The target is a DUF1413 domain-containing protein from a Hyphomicrobiales bacterium, or possibly one domain of it.

Target sequence: MDQNETEKLRKAIAQRPEGQFHLSDLYGEEWDQICIGDKVKLGNAFQKAVASNEFENVEDTGEKHDGGRVYVKGGQD

Starting nanobody binder, numbered sequentially along the chain: QVQLVESGGGLVQPGGSLRLSCVDSRSIVSRSIPNWYRQAPGKERELVAALYIRGVTVYADSVKGRFTISRDNAKNTVYLQMRDLKPEDTAVYYCNLRLPGSDEPSPWGQGTQVTVSS

A model of the two together, with the target as the first chain:
Amino acid sequence: MDQNETEKLRKAIAQRPEGQFHLSDLYGEEWDQICIGDKVKLGNAFQKAVASNEFENVEDTGEKHDGGRVYVKGGQD
Amino acid sequence: QVQLVESGGGLVQPGGSLRLSCVDSRSIVSRSIPNWYRQAPGKERELVAALYIRGVTVYADSVKGRFTISRDNAKNTVYLQMRDLKPEDTAVYYCNLRLPGSDEPSPWGQGTQVTVSS
């Protein structure tokens, strides 16, 4: 996942309230315009980036439901 | 077989502090996602705080800045430090340890009563 995509996702995460989310929530209406193969690549890349601490205050919950992996955004301390 | 024991509740004046504890005999606190819930009479049980494995925390808006969830893995204990308590915090507080990737519901303990009243 390149630096421009990472910054786009950081901005989307910053606008969200704390709590659980799916990657699709960060793309909004654009998600429906992405082909399935690219959705899978984005999902894998995002999971790797979260594991590498590229997104502050975001954690992979290890759960999957509604067809997607669940992440969590924490609140500010 | 799972045994969760919540403790530390009591009667306190508004503005006071309490620290709740949750001890689990399974020695799984370090591998779990501890949650604190509360239930006031006539209301549904609500999430108060969660502590995710890598340290991300989530709090209900009504307690943010006043409550702190933490854990001590060596003691198999989860804490909820409550400060600046308000009458609306009156409830039975429950701890629940979720295991990632498990579909099985975690059992509830008996809970610990917190009463905030002048």
């Amino acid at each position: 996942m390149d630096q421009n995509e990472t910054e786009k996702l950081r901005k989307a995460i910053a606008q969200r309230p704390e709590g659980q989310f799916h990657l699709s929530d960060l793309y909004g209406e654009e998600w429906d315009q992405i082909c399935i193969g690219d959705k899978v690549k984005l999902g894998n890349a995002f999971q790797k980036a979260v594991a590498s601490n590229e997104f502050e205050n975001v954690e992979d919950t290890g759960e999957k439901h509604d067809g997607g992996r669940v992440y969590v955004k924490g609140g500010q301390d | 077989q799972v045994q969760l024991v919540e403790s530390g509740g009591g009667l306190v004046q508004p503005g006071g502090s309490l620290r709740l504890s949750c001890v689990d005999s399974r020695s799984i606190v370090s591998r779990s996602i501890p949650n604190w819930y509360r239930q006031a009479p006539g209301k549904e049980r609500e999430l108060v705080a969660a502590l995710y494995i890598r340290g991300v925390t989530v709090y209900a808006d009504s307690v943010k800045g006043r409550f702190t969830i933490s854990r001590d893995n060596a003691k198999n204990t989860v804490y909820l430090q409550m400060r600046d308590l308000k009458p609306e915090d009156t409830a039975v507080y429950y701890c629940n340890l979720r295991l990632p990737g498990s579909d099985e519901p975690s059992p509830w303990g008996q809970g610990t009563q917190v009463t905030v009243s002048s």

All structures and effects on binding are computed, so they are presumably reasonable guesses rather than measurements.

## Round 1: Arg98His + Gly101Leu

In the binder's CDR3, Arg98 forms a salt bridge with target Glu63, while Gly101 grazes target Gly62 and Glu63. Predicted affinity is lower than for the starting design, which is retained. No reliable pose emerges, and the effect of the lost charge cannot be separated from that of the added bulk.

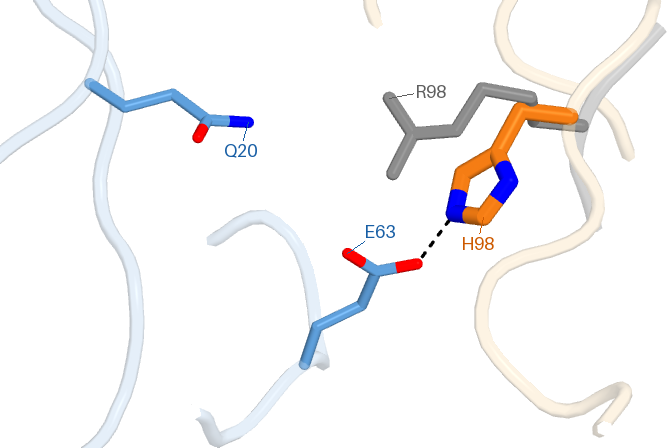
Arg98His near target Gln20 and Glu63, with the old side chain gray, the new one orange and target residues blue. In every panel, a dashed line is a polar contact in that particular model; some don't hold up in repeat predictions, and the text doesn't count them.

## Round 2: Ile53Lys + Tyr59Arg + Gly101Asn

The backbone of CDR2 residue Ile53 hydrogen-bonds to target Glu59. Binder Tyr59 lightly touches target Glu18, as Gly101 does target Gly62 and Glu63. Predicted affinity rises, making this the best design so far.

Lys53 keeps the backbone bond. Arg59 forms a salt bridge with target Asp77 and a backbone hydrogen bond to Glu18, while Asn101 hydrogen-bonds with target Gly62 and Glu63. Binder Asp61 also no longer lies close to the like-charged Glu18. A better match to this acidic surface probably helps, though the mutations share the credit.

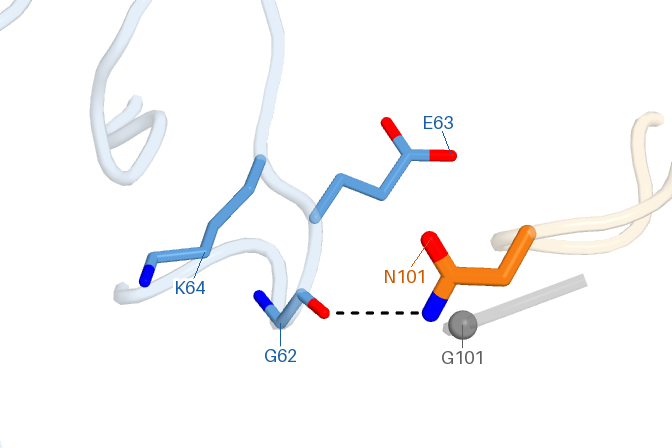
Gly101Asn beside target Gly62, Glu63 and Lys64.

## Round 3: Gly55Arg

Binder Gly55, in CDR2, makes only glancing contact with target Glu59. The modelled interaction gets much weaker, and the mutation is dropped. The variant cannot be placed with confidence. Glycine may allow a loop shape that arginine resists, whatever the appeal of a nearby acid.

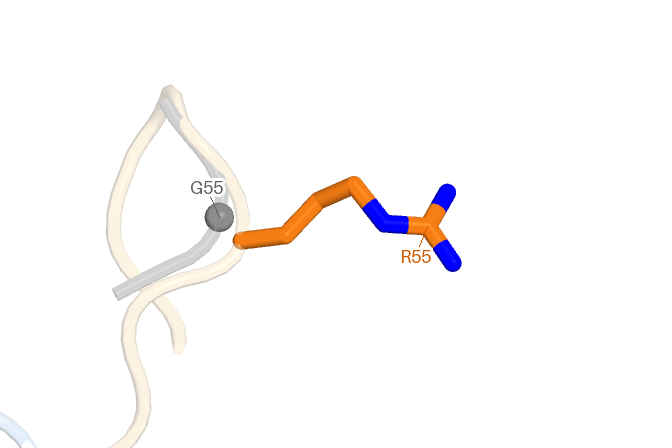
Gly55Arg, with no target residue close enough to draw.

## Round 4: Val58Asn + Pro100Asn

Binder Val58 rests against target Gly19, and Pro100 against target Glu63. The pair badly underperforms the best design so far in silico and is discarded. There is no dependable pose to inspect, but losing nonpolar packing, proline's rigidity or both could be responsible.

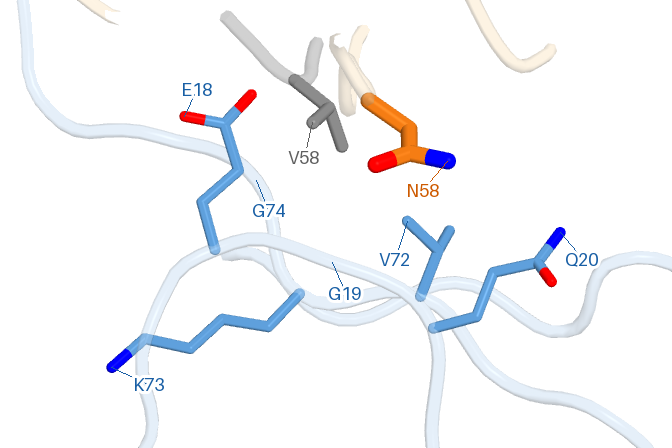
Val58Asn among target Glu18, Gly19, Gln20 and Val72 to Gly74.

## Round 5: Thr57Phe + Arg98Asn

Binder Thr57 shares a backbone-to-backbone hydrogen bond with target Gly75, and Arg98 still pairs with target Glu63. The variant is expected to be a stronger binder and becomes the best design so far.

Phe57 preserves the bond and lays its ring against target Gly75 and Gln76, while binder Arg59 takes over a salt bridge to target Glu18 from binder Lys64. Asn98 has no steady contact, so the bridge to Glu63 is dispensable here. The aromatic packing is a plausible, though not isolated, source of the gain.

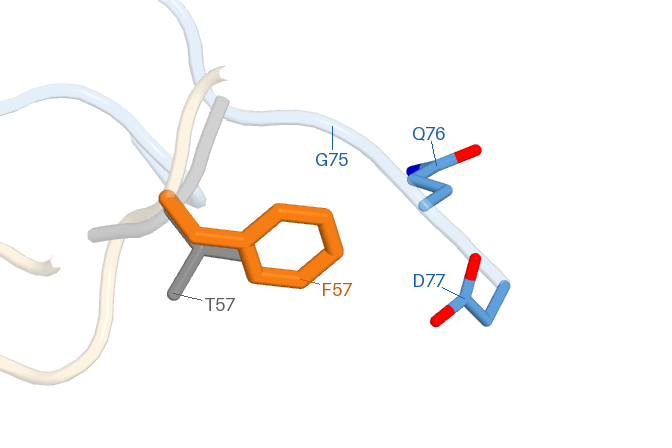
Thr57Phe beside target Gly75, Gln76 and Asp77.

## Round 6: Ile28Ser + Phe57Thr + Arg59Tyr

Ile28, in CDR1, has no lasting target contact. Binder Phe57 covers target Gly75 and Gln76, and Arg59 bridges target Glu18 and Asp77. Predicted affinity falls sharply, so none of the three is kept. No credible pose remains, perhaps because the ring packing and both salt bridges are removed together.

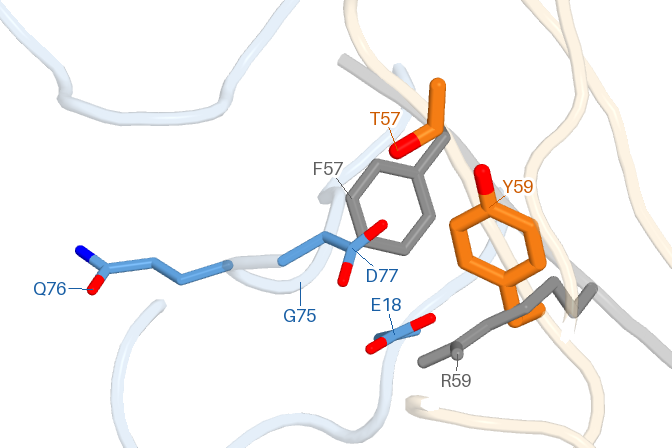
Phe57Thr + Arg59Tyr near target Glu18 and Gly75 to Asp77.

## Round 7: Lys53His + Arg59Phe

Binder Lys53 holds target Glu59 through its backbone, while Arg59 pairs with target Glu18 and Asp77. This variant is expected to be a far weaker binder and is set aside. Its placement is uncertain. Phenylalanine cannot form salt bridges, which is a likely cost, although histidine may contribute.

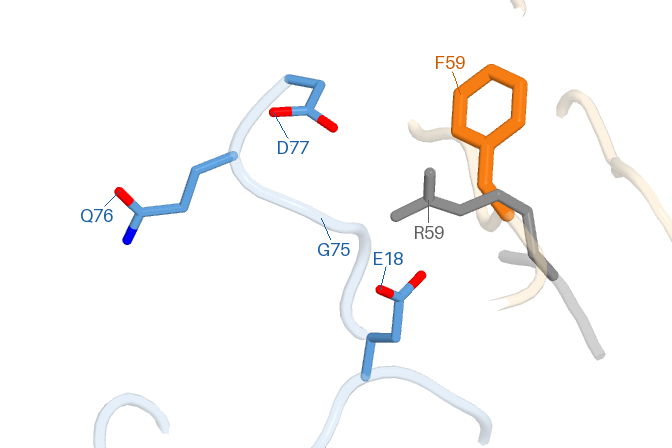
Arg59Phe near target Glu18 and Gly75 to Asp77.

## Round 8: Arg31Gly

Binder Arg31 lies in CDR1 and has no steady contact with the target. Predicted affinity is essentially unchanged, and the best design so far keeps its arginine. Gly31 makes no steady contact either, suggesting that this side chain matters little to recognition.

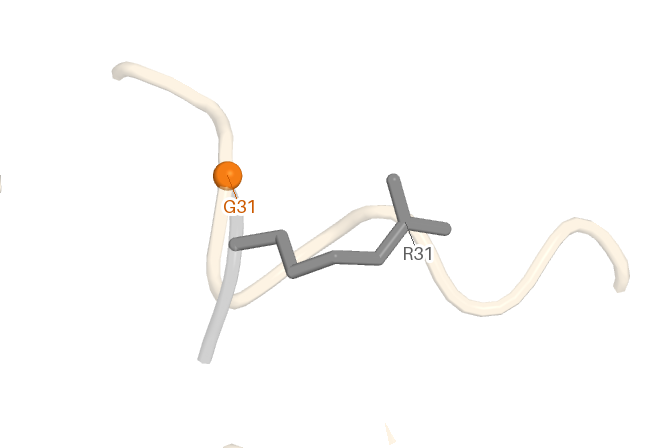
Arg31Gly, with no target residue near enough to show.

## Round 9: Val58Trp + Arg59Lys

Binder Val58 brushes target Glu18, Gly19 and Val72 to Gly74, next to Arg59 and its two salt bridges. Predicted affinity is much lower, and both mutations are rejected. No convincing pose is found. Tryptophan may be too large, or lysine may lack arginine's reach and hydrogen-bonding capacity despite its equal charge.

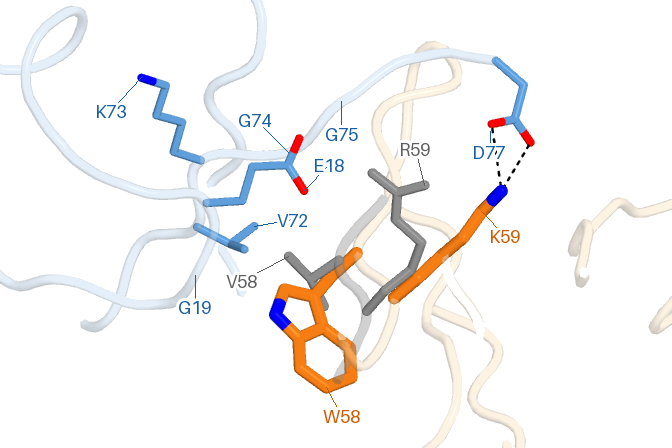
Val58Trp + Arg59Lys near target Glu18, Gly19, Val72 to Gly75 and Asp77.

## Round 10: Arg59Tyr

This mutation restores the binder's starting residue in place of the arginine that bridges target Glu18 and Asp77. The modelled interaction weakens greatly, so Arg59 stays. The pose becomes unreliable, and this time a single change accounts for it. The design appears to depend on arginine's pairing with these acids.

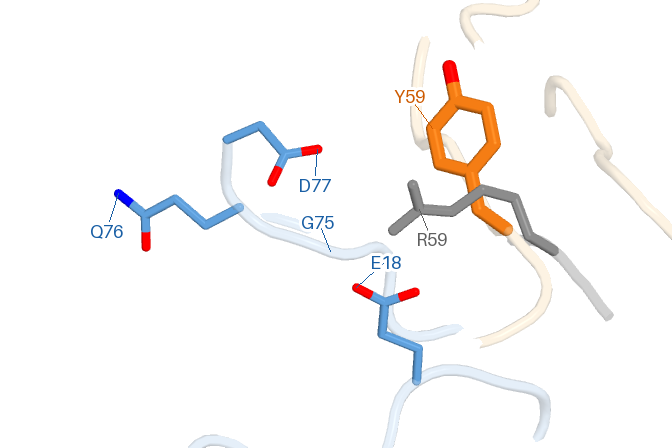
Arg59Tyr beside target Glu18 and Gly75 to Asp77.

## Round 11: Arg54Ser + Val56Pro + Phe57Ile

Binder Arg54 hydrogen-bonds with target Val50, Asn53 and Glu59. Val56 packs against target Asn57 and Glu59, and Phe57 against target Gly75 and Gln76. The trio underperforms by a wide margin in silico and is abandoned. No trustworthy pose results. Serine loses reach, proline lacks a backbone hydrogen-bond donor and isoleucine has no ring, so any could disrupt CDR2's grip.

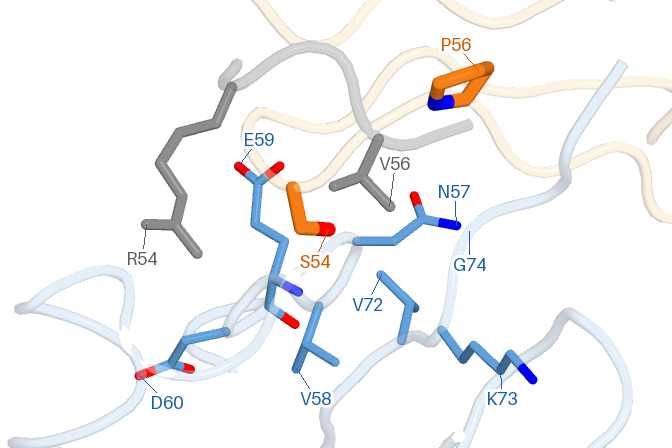
Arg54Ser + Val56Pro, laid onto the earlier design's pose, near target Asn57 to Asp60 and Val72 to Gly74.

## Round 12: Lys53Ile

Binder Lys53 bonds to target Glu59 only through its backbone. With the original isoleucine back, predicted affinity is higher, giving a new best design so far.

The backbone bond persists. Binder Tyr52 now hydrogen-bonds to target Gln20, Val56 packs on target Val72, and Arg59 trades its salt bridge with Glu18 for a hydrogen bond to the backbone of target Gln76. The benefit seems indirect, perhaps a resettling of CDR2.

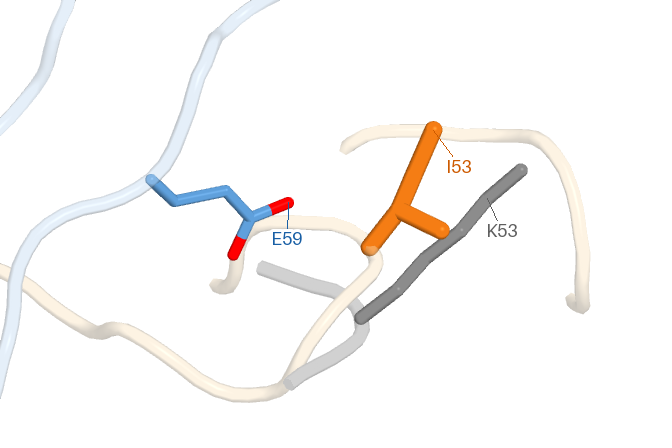
Lys53Ile next to target Glu59.

## Round 13: Val58Asp + Pro100Arg

Binder Val58 skims target Glu18, Gly19 and Val72 to Gly74, while Pro100 skims target Thr61 to Glu63. Predicted affinity falls steeply, and neither mutation is adopted.

Asp58 packs on target Val72, and Arg100 gains a salt bridge with target Glu59 and a hydrogen bond to the backbone of target Asp60. However, binder Tyr52 and Arg59 lose their hydrogen bonds to target Gln20, Glu18 and Gln76. The new contacts apparently fail to offset that loss, and aspartate may be unwelcome near Glu18.

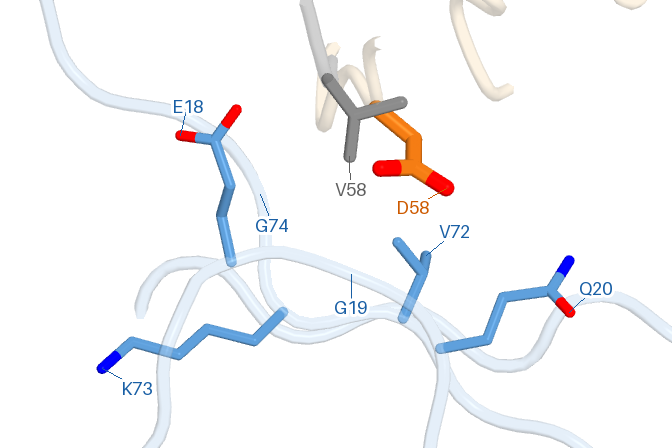
Val58Asp among target Glu18 to Gln20 and Val72 to Gly74.

## Round 14: Ser106Asn

Binder Ser106, late in CDR3, has no persistent target contact. The variant performs about as well in silico as the best design so far and is not carried forward. Asn106 likewise stays out of the interface, which probably explains the indifference.

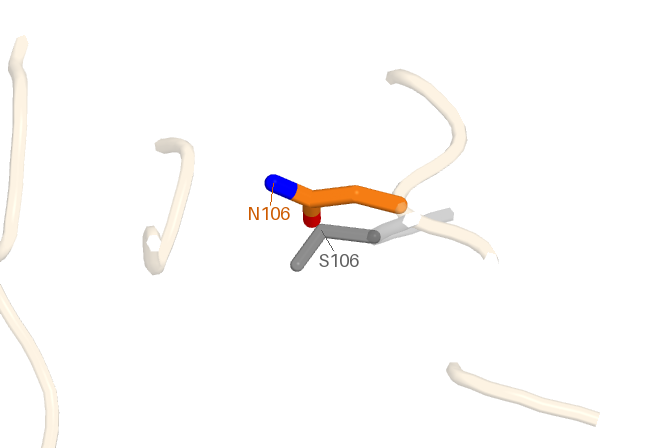
Ser106Asn, with no target residue within drawing range.

## Round 15: Arg59Leu + Pro100Gly

Binder Arg59 engages target Glu18, Gln76 and Asp77, while Pro100 lightly touches target Thr61 to Glu63. A much weaker binder is expected, so the pair is dropped.

Leu59 merely grazes Glu18, and Gly100 hardly meets the target. Binder Asp61 again lies near Glu18, and Tyr52 loses its bond to target Gln20. Removing a positive charge from this acidic patch probably hurts, and glycine may also loosen CDR3.

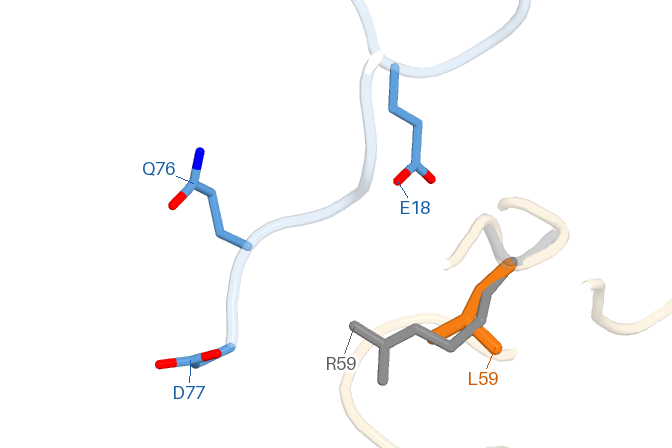
Arg59Leu near target Glu18, Gln76 and Asp77.

## Round 16: Ile53Pro + Val56Leu + Pro100Val

Binder Ile53 and Val56 both make backbone hydrogen bonds to target Glu59. Val56 also packs on target Asn57, Glu59 and Val72, while Pro100 brushes target Thr61 to Glu63. Predicted affinity is far lower, and the mutations are discarded. No clear pose forms. Proline may break the backbone bond or leucine may crowd the site, but neither is tested alone.

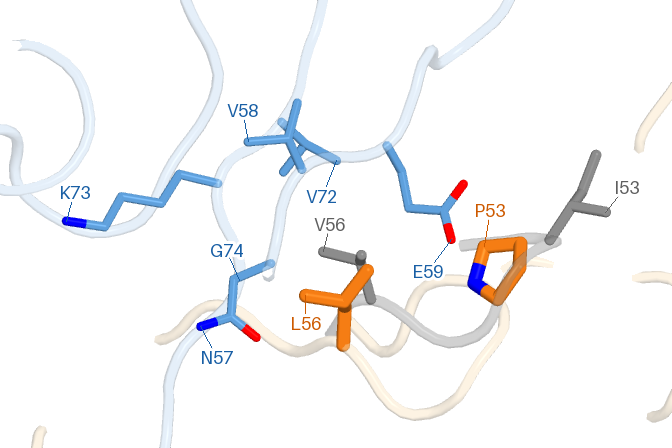
Ile53Pro + Val56Leu near target Asn57 to Glu59 and Val72 to Gly74.

## Round 17: Pro34Asn + Ile53Lys

Binder Pro34, in CDR1, has no steady target contact, and Ile53 bonds to target Glu59 through its backbone. The variant outperforms the best design so far in silico and replaces it.

Lys53 keeps that bond, and Asn34 makes no steady contact. Only Pro34Asn distinguishes this sequence from the lower-ranked design of round 5, so it appears helpful alongside Lys53. The contacts do not explain why.

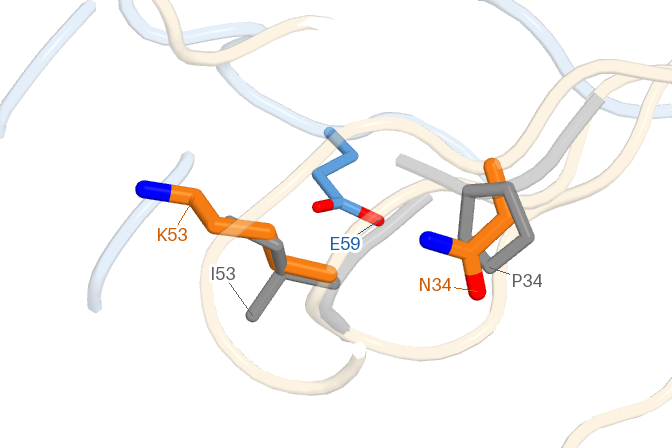
Pro34Asn + Ile53Lys, with target Glu59.

## The final design

The best design overall comes from round 17 and carries Pro34Asn + Ile53Lys + Thr57Phe + Tyr59Arg + Arg98Asn + Gly101Asn. Its predicted affinity is far higher than at the start, with moderate confidence in the modelled interface.

Final sequence: QVQLVESGGGLVQPGGSLRLSCVDSRSIVSRSINNWYRQAPGKERELVAALYKRGVFVRADSVKGRFTISRDNAKNTVYLQMRDLKPEDTAVYYCNLNLPNSDEPSPWGQGTQVTVSS

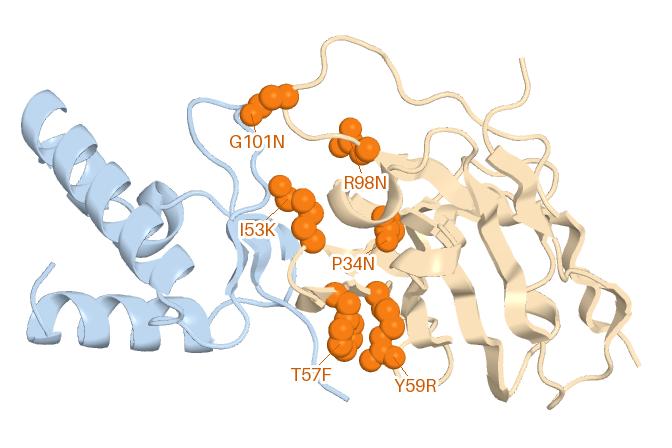
The final complex, with the target pale blue, the binder pale orange and side chains that differ from the start as orange spheres.

## What this target wants

The predictions favor an interface carried by CDR2. Binder residues 53, 54 and 56 hold target Glu59 through backbone hydrogen bonds, with either isoleucine or lysine serving at 53. Long, polar Arg54 reaches target Asn53, compact Val56 and aromatic Tyr52 pack on target Val72, and Phe57 covers target Gly75 and Gln76. The clearest preference is for arginine at binder position 59, paired with target Asp77, while binder Lys64 meets target Glu18. In CDR3, neutral, polar Asn98 and Asn101 hydrogen-bond to target Glu63 and Gly62, respectively.

The predictions argue against replacing binder Arg59 or putting arginine in place of Gly55. Prolines in CDR2 and substitutions of Val58 or Pro100 also fare poorly, although they are only tested in combinations.